# Antibody substitutions against Microvirga Hfq

The target is the RNA-binding protein Hfq from Microvirga: MAAEHIPSLQDAFLHYLRENKIPVLMFLANGVRLQGYIRSFDKFSIQLARGDSSQVVFKHAISAINPEDDMQLTGPTGES

The starting antibody Fv, numbered sequentially along each chain: VH: QVQLQQSGAELVRPGTSVKVSCKASGYTSKYAGMQWIKQRPGQGLEWIGVIVPAIDVIDYNANFKGKATLTADKSSSIVYMQLSSLTSDDSAVYFCARSRDFLDMAFVYWGQGTTLTVSS VL: DVVMTQTPLSLPVSLGDQASISCSSSQSILNDWGQTNLHWYLQKPGQSPKLLIYKVSNRASGVPDRFSGSGSGTYFTLKISRVEAEDLGVYFCSQYTDGPVTFGGGTKLEIK

The predicted pose of the binder on its target:
């Protein structure tokens, strides 16, 4: 990757979570909640690692990502 | 309750610099950024930029690169904006603000504003 | 950068009237997450802006239900069903996608 600035604040946030291996709680638009850490991401999707497995989740399906090192006693959705 | 308290009004001469502070109190996400917004008298709002201290990110509106410099003191929850090479066009009210969600840029929390007057 | 154009610039009303304020964007503001970060603020004289509506149609906490937002793509509307004195002031829209946050030029809601 060139020394270019990160394209968006959202990408900067995802980059930080991946590099520091911060566990997250990911809330999907259909109400599903996933726990894991970000292994990789691109413009359209995020690869979430969970134990020995991983899955690709498309950004359009995500309603919120809550880092576990910043969680308050909020509801399971974390959505606005 | 989240509160943003800004430093007081400034009256300064052209060609100088000024540093405005914004102190956050109350609970907020460690990933919360601090936004800065300019409002000239009788005019609209201009986004200056954002600093997110926890992840060492600063992003500027291109119109303010070289004019504004954002910094933070992580230990005190204070964010600073320095404006350099001041001209009368820099006379405005400056707000700090924080978003409801770190990604949507919906500014729920606003400081009271800092009036800057650049007088020759 | 995305340019936000508000209309009208000034909107004189009588109390109890319906008011409608429009905001258009120079390009689509739908982001890569399928979100439209189009927000509305009210600023009363001498005060900081106050968030009214976020993400097109969601009322912020404490905002009366006479305020509603709608729109998609490049055209968005804020409606006030019955204007009250506390609603007077300047309304701004804002957008965020992947560049700088940009604001509309403002609409002054004032008594005839």
């Amino acid at each position: 990757m060139a020394a270019e600035h990160i394209p968006s604040l959202q990408d900067a946030f995802l980059h930080y979570l991946r590099e520091n291996k911060i566990p997250v709680l990911m809330f999907l638009a259909n109400g599903v909640r996933l726990q894991g850490y970000i292994r990789s991401f691109d413009k359209f999707s995020i690869q979430l690692a969970r134990g020995d497995s991983s899955q690709v989740v498309f950004k359009h399906a995500i309603s919120a990502i809550n880092p576990e090192d910043d969680m308050q006693l909020t509801g399971p959705t974390g959505e606005s | 309750q989240v509160q943003l308290q800004q430093s007081g009004a400034e009256l300064v001469r052209p060609g100088t610099s000024v540093k405005v502070s914004c102190k956050a109190s109350g609970y907020t996400s460690k990933y919360a950024g601090m936004q800065w917004i300019k409002q000239r008298p009788g005019q609209g709002l201009e986004w200056i930029g954002v600093i997110v201290p926890a992840i060492d990110v600063i992003d500027y509106n291109a119109n303010f690169k070289g004019k504004a410099t954002l910094t933070a003191d992580k230990s005190s929850s204070i964010v600073y904006m320095q404006l350099s090479s001041l001209t009368s066009d820099d006379s405005a009210v400056y707000f700090c603000a924080r978003s409801r969600d770190f990604l949507d840029m919906a500014f729920v929390y606003w400081g009271q504003g800092t009036t800057l007057t650049v007088s020759s | 950068d995305v340019v936000m154009t508000q209309t009208p610039l000034s909107l004189p009303v009588s109390l109890g009237d319906q008011a409608s304020i429009s905001c258009s964007s120079s390009q689509s503001i739908l982001n890569d997450w399928g979100q439209t970060n189009l927000h509305w603020y009210l600023q009363k004289p001498g005060q900081s802006p106050k968030l009214l509506i976020y993400k097109v149609s969601n009322r912020a906490s404490g905002v009366p239900d006479r305020f509603s937002g709608s729109g998609s793509g490049t055209y968005f509307t804020l409606k006030i069903s019955r204007v009250e004195a506390e609603d007077l002031g300047v309304y701004f829209c804002s957008q965020y996608t992947d560049g700088p946050v940009t604001f509309g030029g403002g609409t002054k809601l004032e008594i005839k």

All structures and binding outcomes here are computer predictions, not measurements.

## Design 1

What happens to binding with isoleucine in place of heavy-chain Phe102, glutamine in place of heavy-chain Leu103 and serine in place of light-chain Thr97?

Result: Nothing, or nearly so, in the prediction. The starting antibody remains the incumbent, the best design so far. In CDR-H3, Ile102 keeps the contact with target Phe13 and adds Leu9, while Gln103 holds target Gln10 as leucine does. Light-chain position 97 has no steady contact either way.

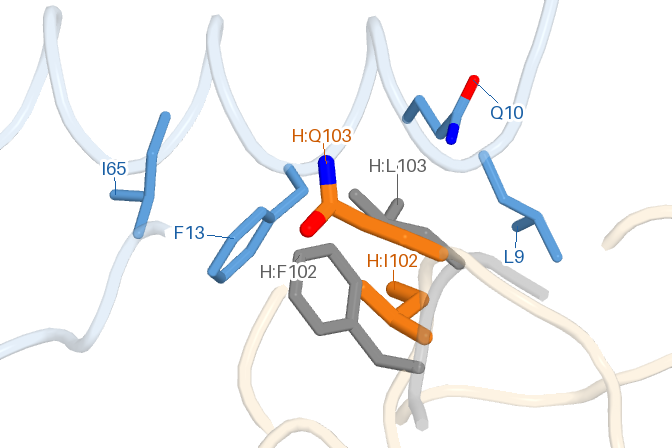
Heavy-chain Ile102 and Gln103 near target Leu9, Gln10 and Phe13, with old side chains gray, new ones orange and target residues blue. The close-ups each come from a single predicted structure, whose polar contacts are dashed; some don't hold up in repeat predictions, and the text doesn't count them.

## Design 2

Is it bad news to put tryptophan in place of heavy-chain Arg100, valine in place of light-chain Leu30 and tyrosine in place of light-chain Trp33?

Result: No, predicted binding is about level, and the incumbent stays. In CDR-L1, the smaller Tyr33 keeps target Lys59 and Ile62, trading Leu14, Ile46 and Ile65 for Gln10. Heavy-chain Trp100 only grazes target Gln72, and light-chain position 30 still lacks steady contact.

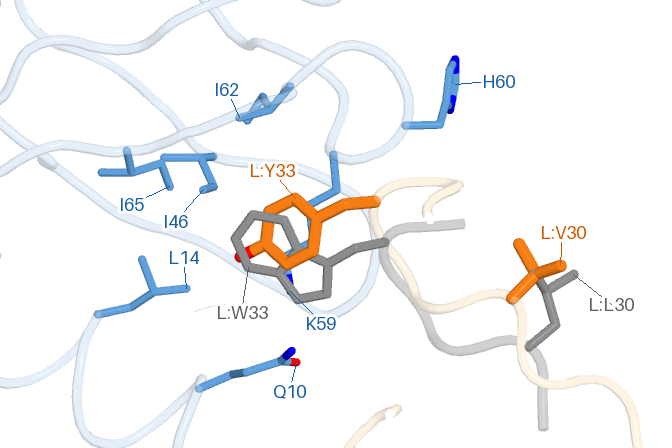
Light-chain Tyr33 and Val30, shown with target Gln10, Lys59 and Ile62.

## Design 3

True or false: heavy-chain glycine in place of Tyr31, valine in place of Ile55 and phenylalanine in place of Val57 weaken predicted binding.

Result: True, severely, and the model cannot place the antibody with confidence. In the incumbent, Tyr31 lies against target Phe13, Tyr16, Pro67, Asp69 and Asp70, hydrogen-bonding to Asp69. Losing that side chain is a plausible cause, though the CDR-H2 substitutions, beside target Tyr16 and Ala12, may contribute.

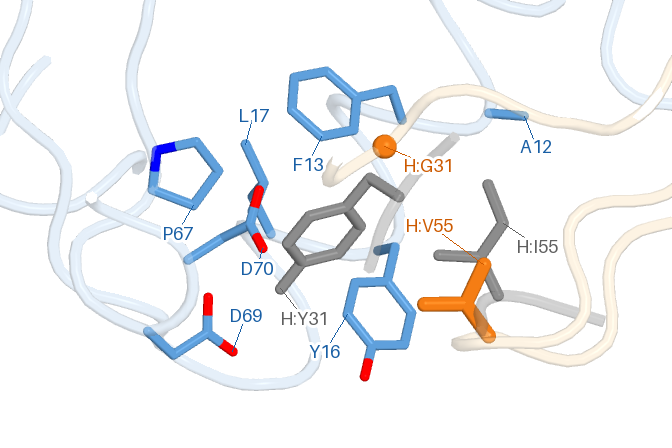
Heavy-chain Gly31 and Val55, laid onto the incumbent's pose, with target Phe13, Tyr16 and Asp69.

## Design 4

Which word sums up valine in place of heavy-chain Thr28, threonine in place of heavy-chain Ser99 and phenylalanine in place of light-chain Trp33?

Result: Neutral, by prediction, so none is kept. Neither heavy-chain position contacts the target steadily. Light-chain Phe33 preserves most of tryptophan's packing, exchanging target Leu14 for Gln10, which suggests a smaller aromatic ring suffices.

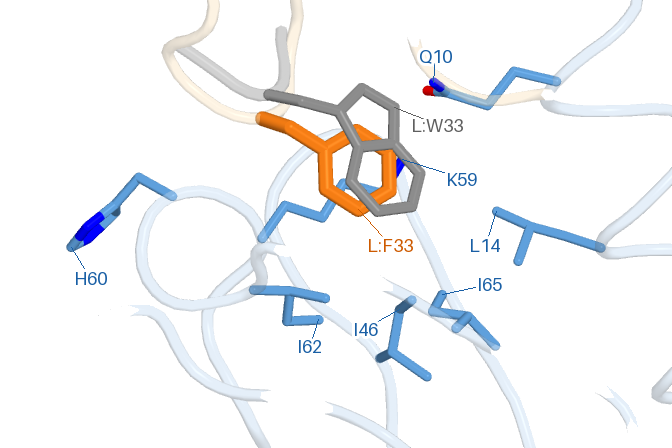
Light-chain Phe33 with target Gln10, Leu14, Ile46, Lys59 and Ile62.

## Design 5

Does binding suffer with glutamine in place of heavy-chain Leu103, tyrosine in place of light-chain Trp33 and leucine in place of light-chain Gly34?

Result: No, predicted binding rises, and this becomes the incumbent. Heavy-chain Gln103 shifts from target Gln10 to Phe13. On the light chain, Tyr33 keeps only target Lys59 and Ile62, Leu34 packs against His60, which glycine hardly reaches, and Gln35 gains a hydrogen bond to the target's Ser63 backbone. Leucine's added surface may help, but no design isolates it.

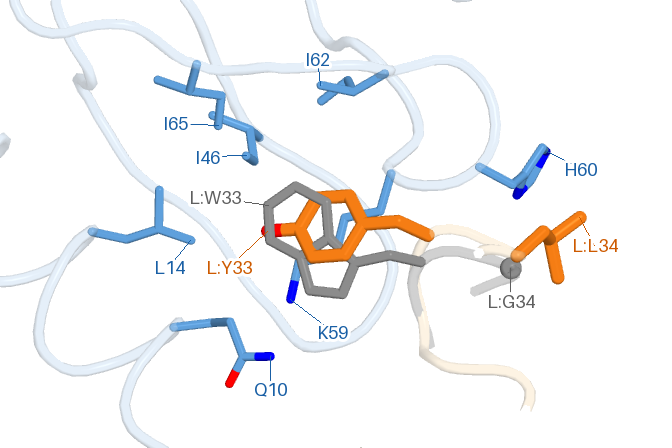
Light-chain Tyr33 and Leu34 with target Lys59, His60 and Ile62.

## Design 6

True or false: predicted binding falls with glycine in place of heavy-chain Ser99, isoleucine in place of heavy-chain Phe102 and serine in place of light-chain Thr97.

Result: False; it improves, and all are carried forward. Heavy-chain Ile102 covers target Leu9 and Phe13, as phenylalanine now does, and adds a backbone hydrogen bond to Gln10. The other positions make no steady contact. Since Ile102 and Ser97 also appear in the neutral Design 1, their value may depend on surrounding residues.

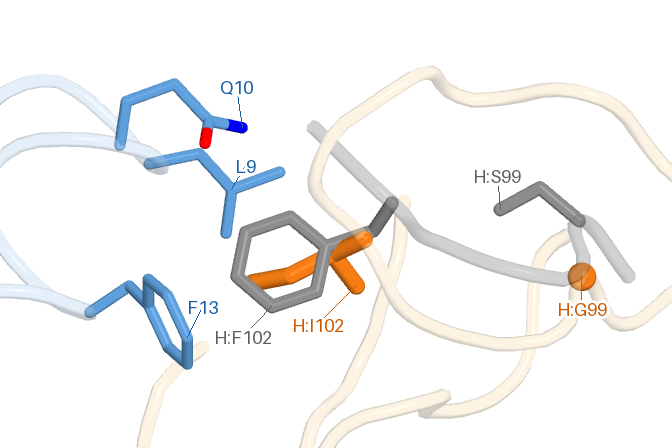
Heavy-chain Ile102 and Gly99, shown with target Leu9, Gln10 and Phe13.

## Design 7

What follows from asparagine in place of heavy-chain Asp101?

Result: Improvement, in the model, giving a new incumbent. Neither side chain touches the target steadily, and heavy-chain Tyr31 and Val50 lose contact with target Leu17 and Leu9, respectively. Removing a negative charge could help, but the contacts do not explain the gain.

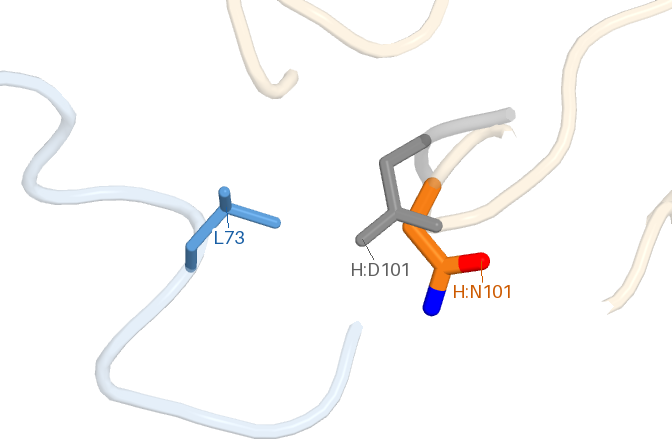
Heavy-chain Asn101, shown with target Leu73.

## Design 8

Is histidine in place of heavy-chain Ile102 bad news for binding?

Result: Yes, predicted binding suffers, so isoleucine stays. His102 keeps target Gln10 and Phe13 but loses Leu9. It hydrogen-bonds to the target's Ile65 backbone, while heavy-chain Gln103 loses its own bond there and its packing on Phe13. A polar ring may suit this hydrophobic patch poorly and compete with its neighbor.

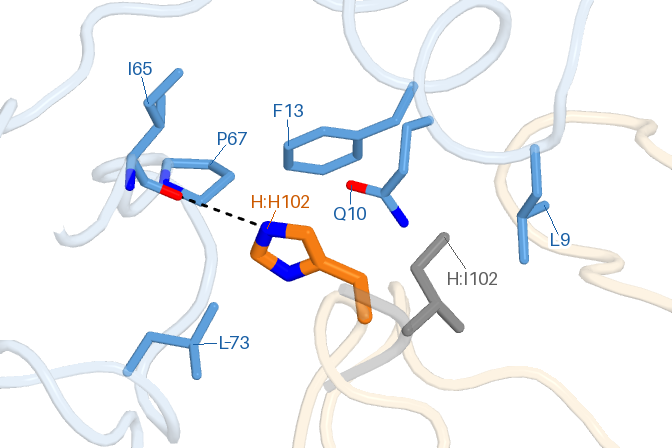
Heavy-chain His102 with target Leu9, Gln10, Phe13 and Ile65.

## Design 9

True or false: phenylalanine in place of heavy-chain Tyr27, tyrosine in place of heavy-chain Lys30 and proline in place of light-chain Leu34 lower predicted binding.

Result: True, and the incumbent stands. Heavy-chain Phe27 still meets target Gln72, and light-chain Pro34 touches His60 and Ile62. Heavy-chain Tyr30 keeps the backbone bond to target Asp70, but cannot replace lysine's salt bridge to Asp69. That loss is a likely contributor, though it is not tested alone.

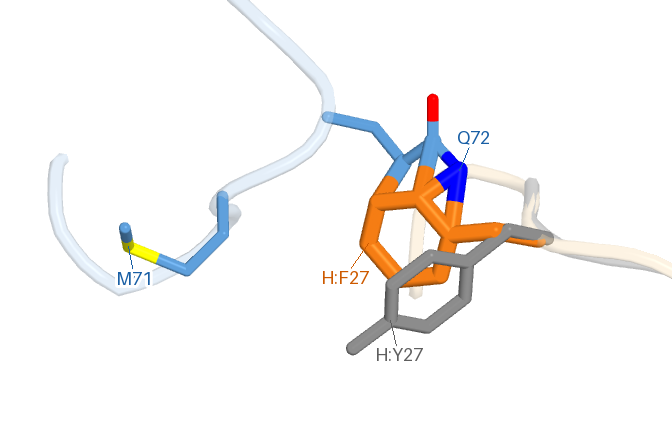
Heavy-chain Phe27 with target Met71 and Gln72.

## Design 10

What verdict describes the effect of aspartate in place of light-chain Ser61?

Result: Negligible, as predicted, and serine is retained. This CDR-L2 serine has no steady target contact. Aspartate brings a like charge near target Glu79, apparently at little cost.

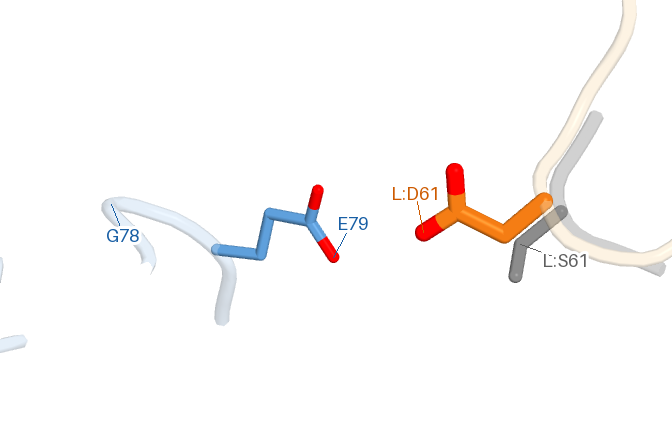
Light-chain Asp61 with target Gly78 and Glu79.

## Design 11

Is binding harmed by leucine in place of heavy-chain Gln103, glutamate in place of light-chain Asp32 and glycine in place of light-chain Leu34?

Result: Yes, predicted binding drops sharply, and none is kept. Heavy-chain Leu103 gives up the bond to the target's Ile65 backbone and engages Gln10, which loses its hydrogen bonds to heavy-chain Ile102 and light-chain Tyr96. The longer light-chain Glu32 keeps the salt bridge to target Lys59, loses that to Lys43 and approaches the like-charged Asp11. Light-chain Gly34 scarcely reaches target His60. Any of these could contribute.

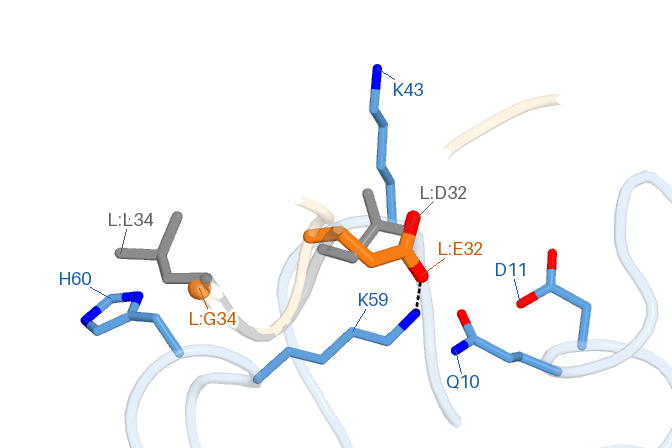
Light-chain Glu32 and Gly34 with target Asp11, Lys43, Lys59 and His60.

## Design 12

True or false: leucine in place of heavy-chain Tyr27 binds less well than the incumbent.

Result: False; predicted binding is about the same, and tyrosine stays. Leucine loses the packing against target Gln72 and only brushes Leu73, so this CDR-H1 contact appears dispensable.

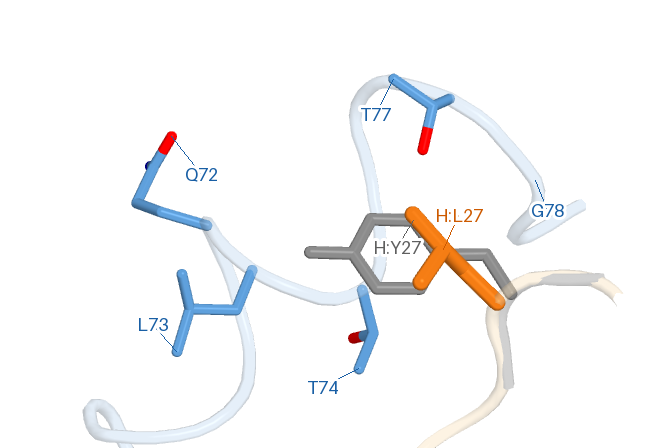
Heavy-chain Leu27 with target Gln72 and Leu73.

## Design 13

What comes of phenylalanine in place of heavy-chain Ile55, isoleucine in place of light-chain Asp32 and arginine in place of light-chain Tyr33?

Result: Decline, and the predicted drop is large, so the incumbent holds. Heavy-chain Phe55 extends its packing from target Tyr16 to Leu9, Ala12 and Phe13. Light-chain Ile32 touches target Phe44 but forfeits the salt bridges to Lys43 and Lys59. Light-chain Arg33 bonds to the target's Ser63 backbone, leaves Ile62 and sits against the like-charged Lys59. Poorer charge matching plausibly outweighs the added packing.

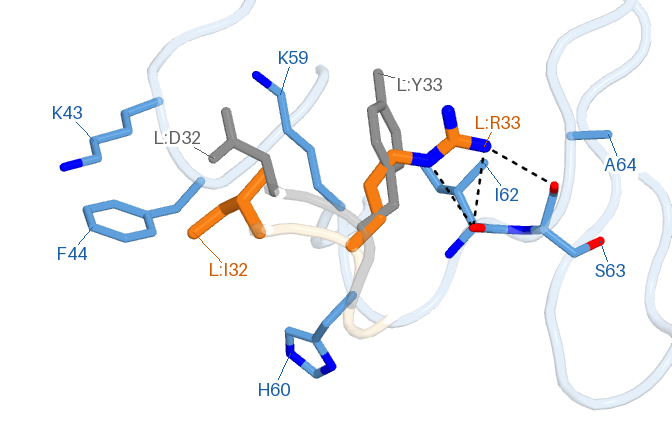
Light-chain Arg33 and Ile32 with target Lys43, Phe44, Lys59 and Ser63.

## Design 14

Is phenylalanine in place of heavy-chain Gln103 bad news?

Result: Yes, predicted binding is far weaker, so glutamine remains. Phe103 packs on target Gln10 and Phe13, but its side chain cannot hydrogen-bond to the Ile65 backbone. As in Design 11, its backbone bonds to target Gln10, while heavy-chain Ile102 and light-chain Tyr96 lose their bonds there. Glutamine seems to support this network, although it brings no gain in Design 1, where it still sits on Gln10.

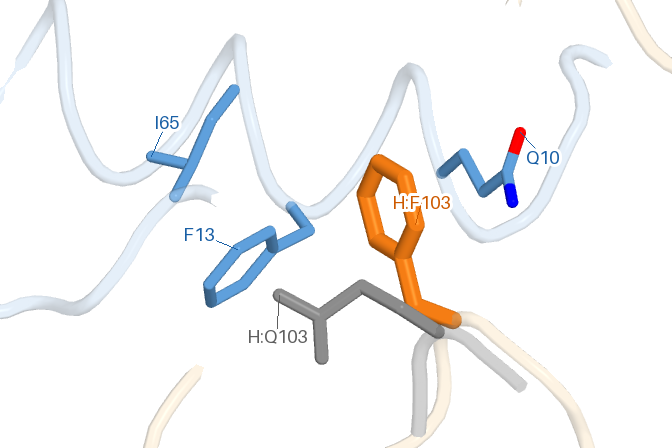
Heavy-chain Phe103 with target Gln10, Phe13 and Ile65.

## Design 15

True or false: valine in place of heavy-chain Tyr31, tyrosine in place of light-chain Asp32 and leucine in place of light-chain Ser61 weaken predicted binding.

Result: True, by a wide margin; the pose shifts and none is kept. Heavy-chain Val31 retains only target Phe13 and Pro67, and neighboring Lys30 loses its salt bridge to Asp69. Light-chain Tyr32 touches target Lys43 without aspartate's charge pairing, while Leu61 has no steady contact. Both chains lose polar contacts, so the cause may be shared.

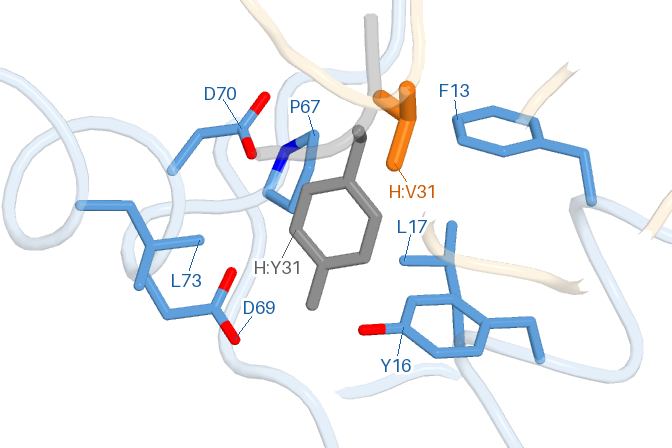
Heavy-chain Val31 with target Phe13, Tyr16, Pro67, Asp69 and Asp70.

## What this target wants

Design 7 is best overall, with a confidently modelled interface and far better predicted binding than the start. It carries heavy-chain Gly99, Asn101, Ile102 and Gln103, and light-chain Tyr33, Leu34 and Ser97.

Its sequence: VH: QVQLQQSGAELVRPGTSVKVSCKASGYTSKYAGMQWIKQRPGQGLEWIGVIVPAIDVIDYNANFKGKATLTADKSSSIVYMQLSSLTSDDSAVYFCARGRNIQDMAFVYWGQGTTLTVSS VL: DVVMTQTPLSLPVSLGDQASISCSSSQSILNDYLQTNLHWYLQKPGQSPKLLIYKVSNRASGVPDRFSGSGSGTYFTLKISRVEAEDLGVYFCSQYSDGPVTFGGGTKLEIK

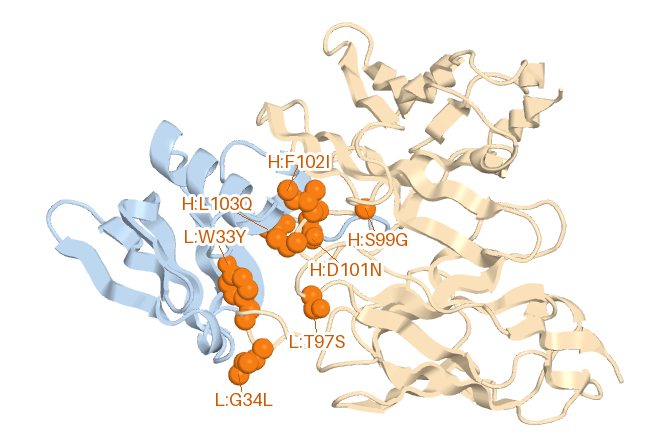
The final complex, with the target pale blue, the binder pale orange and side chains that differ from the start as orange spheres.

On the heavy chain, the predictions favor hydrophobic Ile102 against target Leu9 and Phe13, with Gln103 bonding to the target's Ile65 backbone. Asparagine is preferred to aspartate at 101. Evidence from combined substitutions also supports Tyr31 spanning target Phe13, Tyr16 and Pro67, and positive Lys30 facing Asp69.

On the light chain, again from combined substitutions, they favor short, negative Asp32 between target Lys43 and Lys59, an aromatic ring at 33 against Lys59 and Ile62, and Leu34 on target His60. Tyr96 holds target Gln10 in the best design.

The predictions argue against histidine at heavy-chain 102 and phenylalanine at 103 and, less directly, against shrinking heavy-chain Tyr31 or removing the charges that pair with target Asp69, Lys43 and Lys59. Heavy-chain 27 and light-chain 61 appear more forgiving.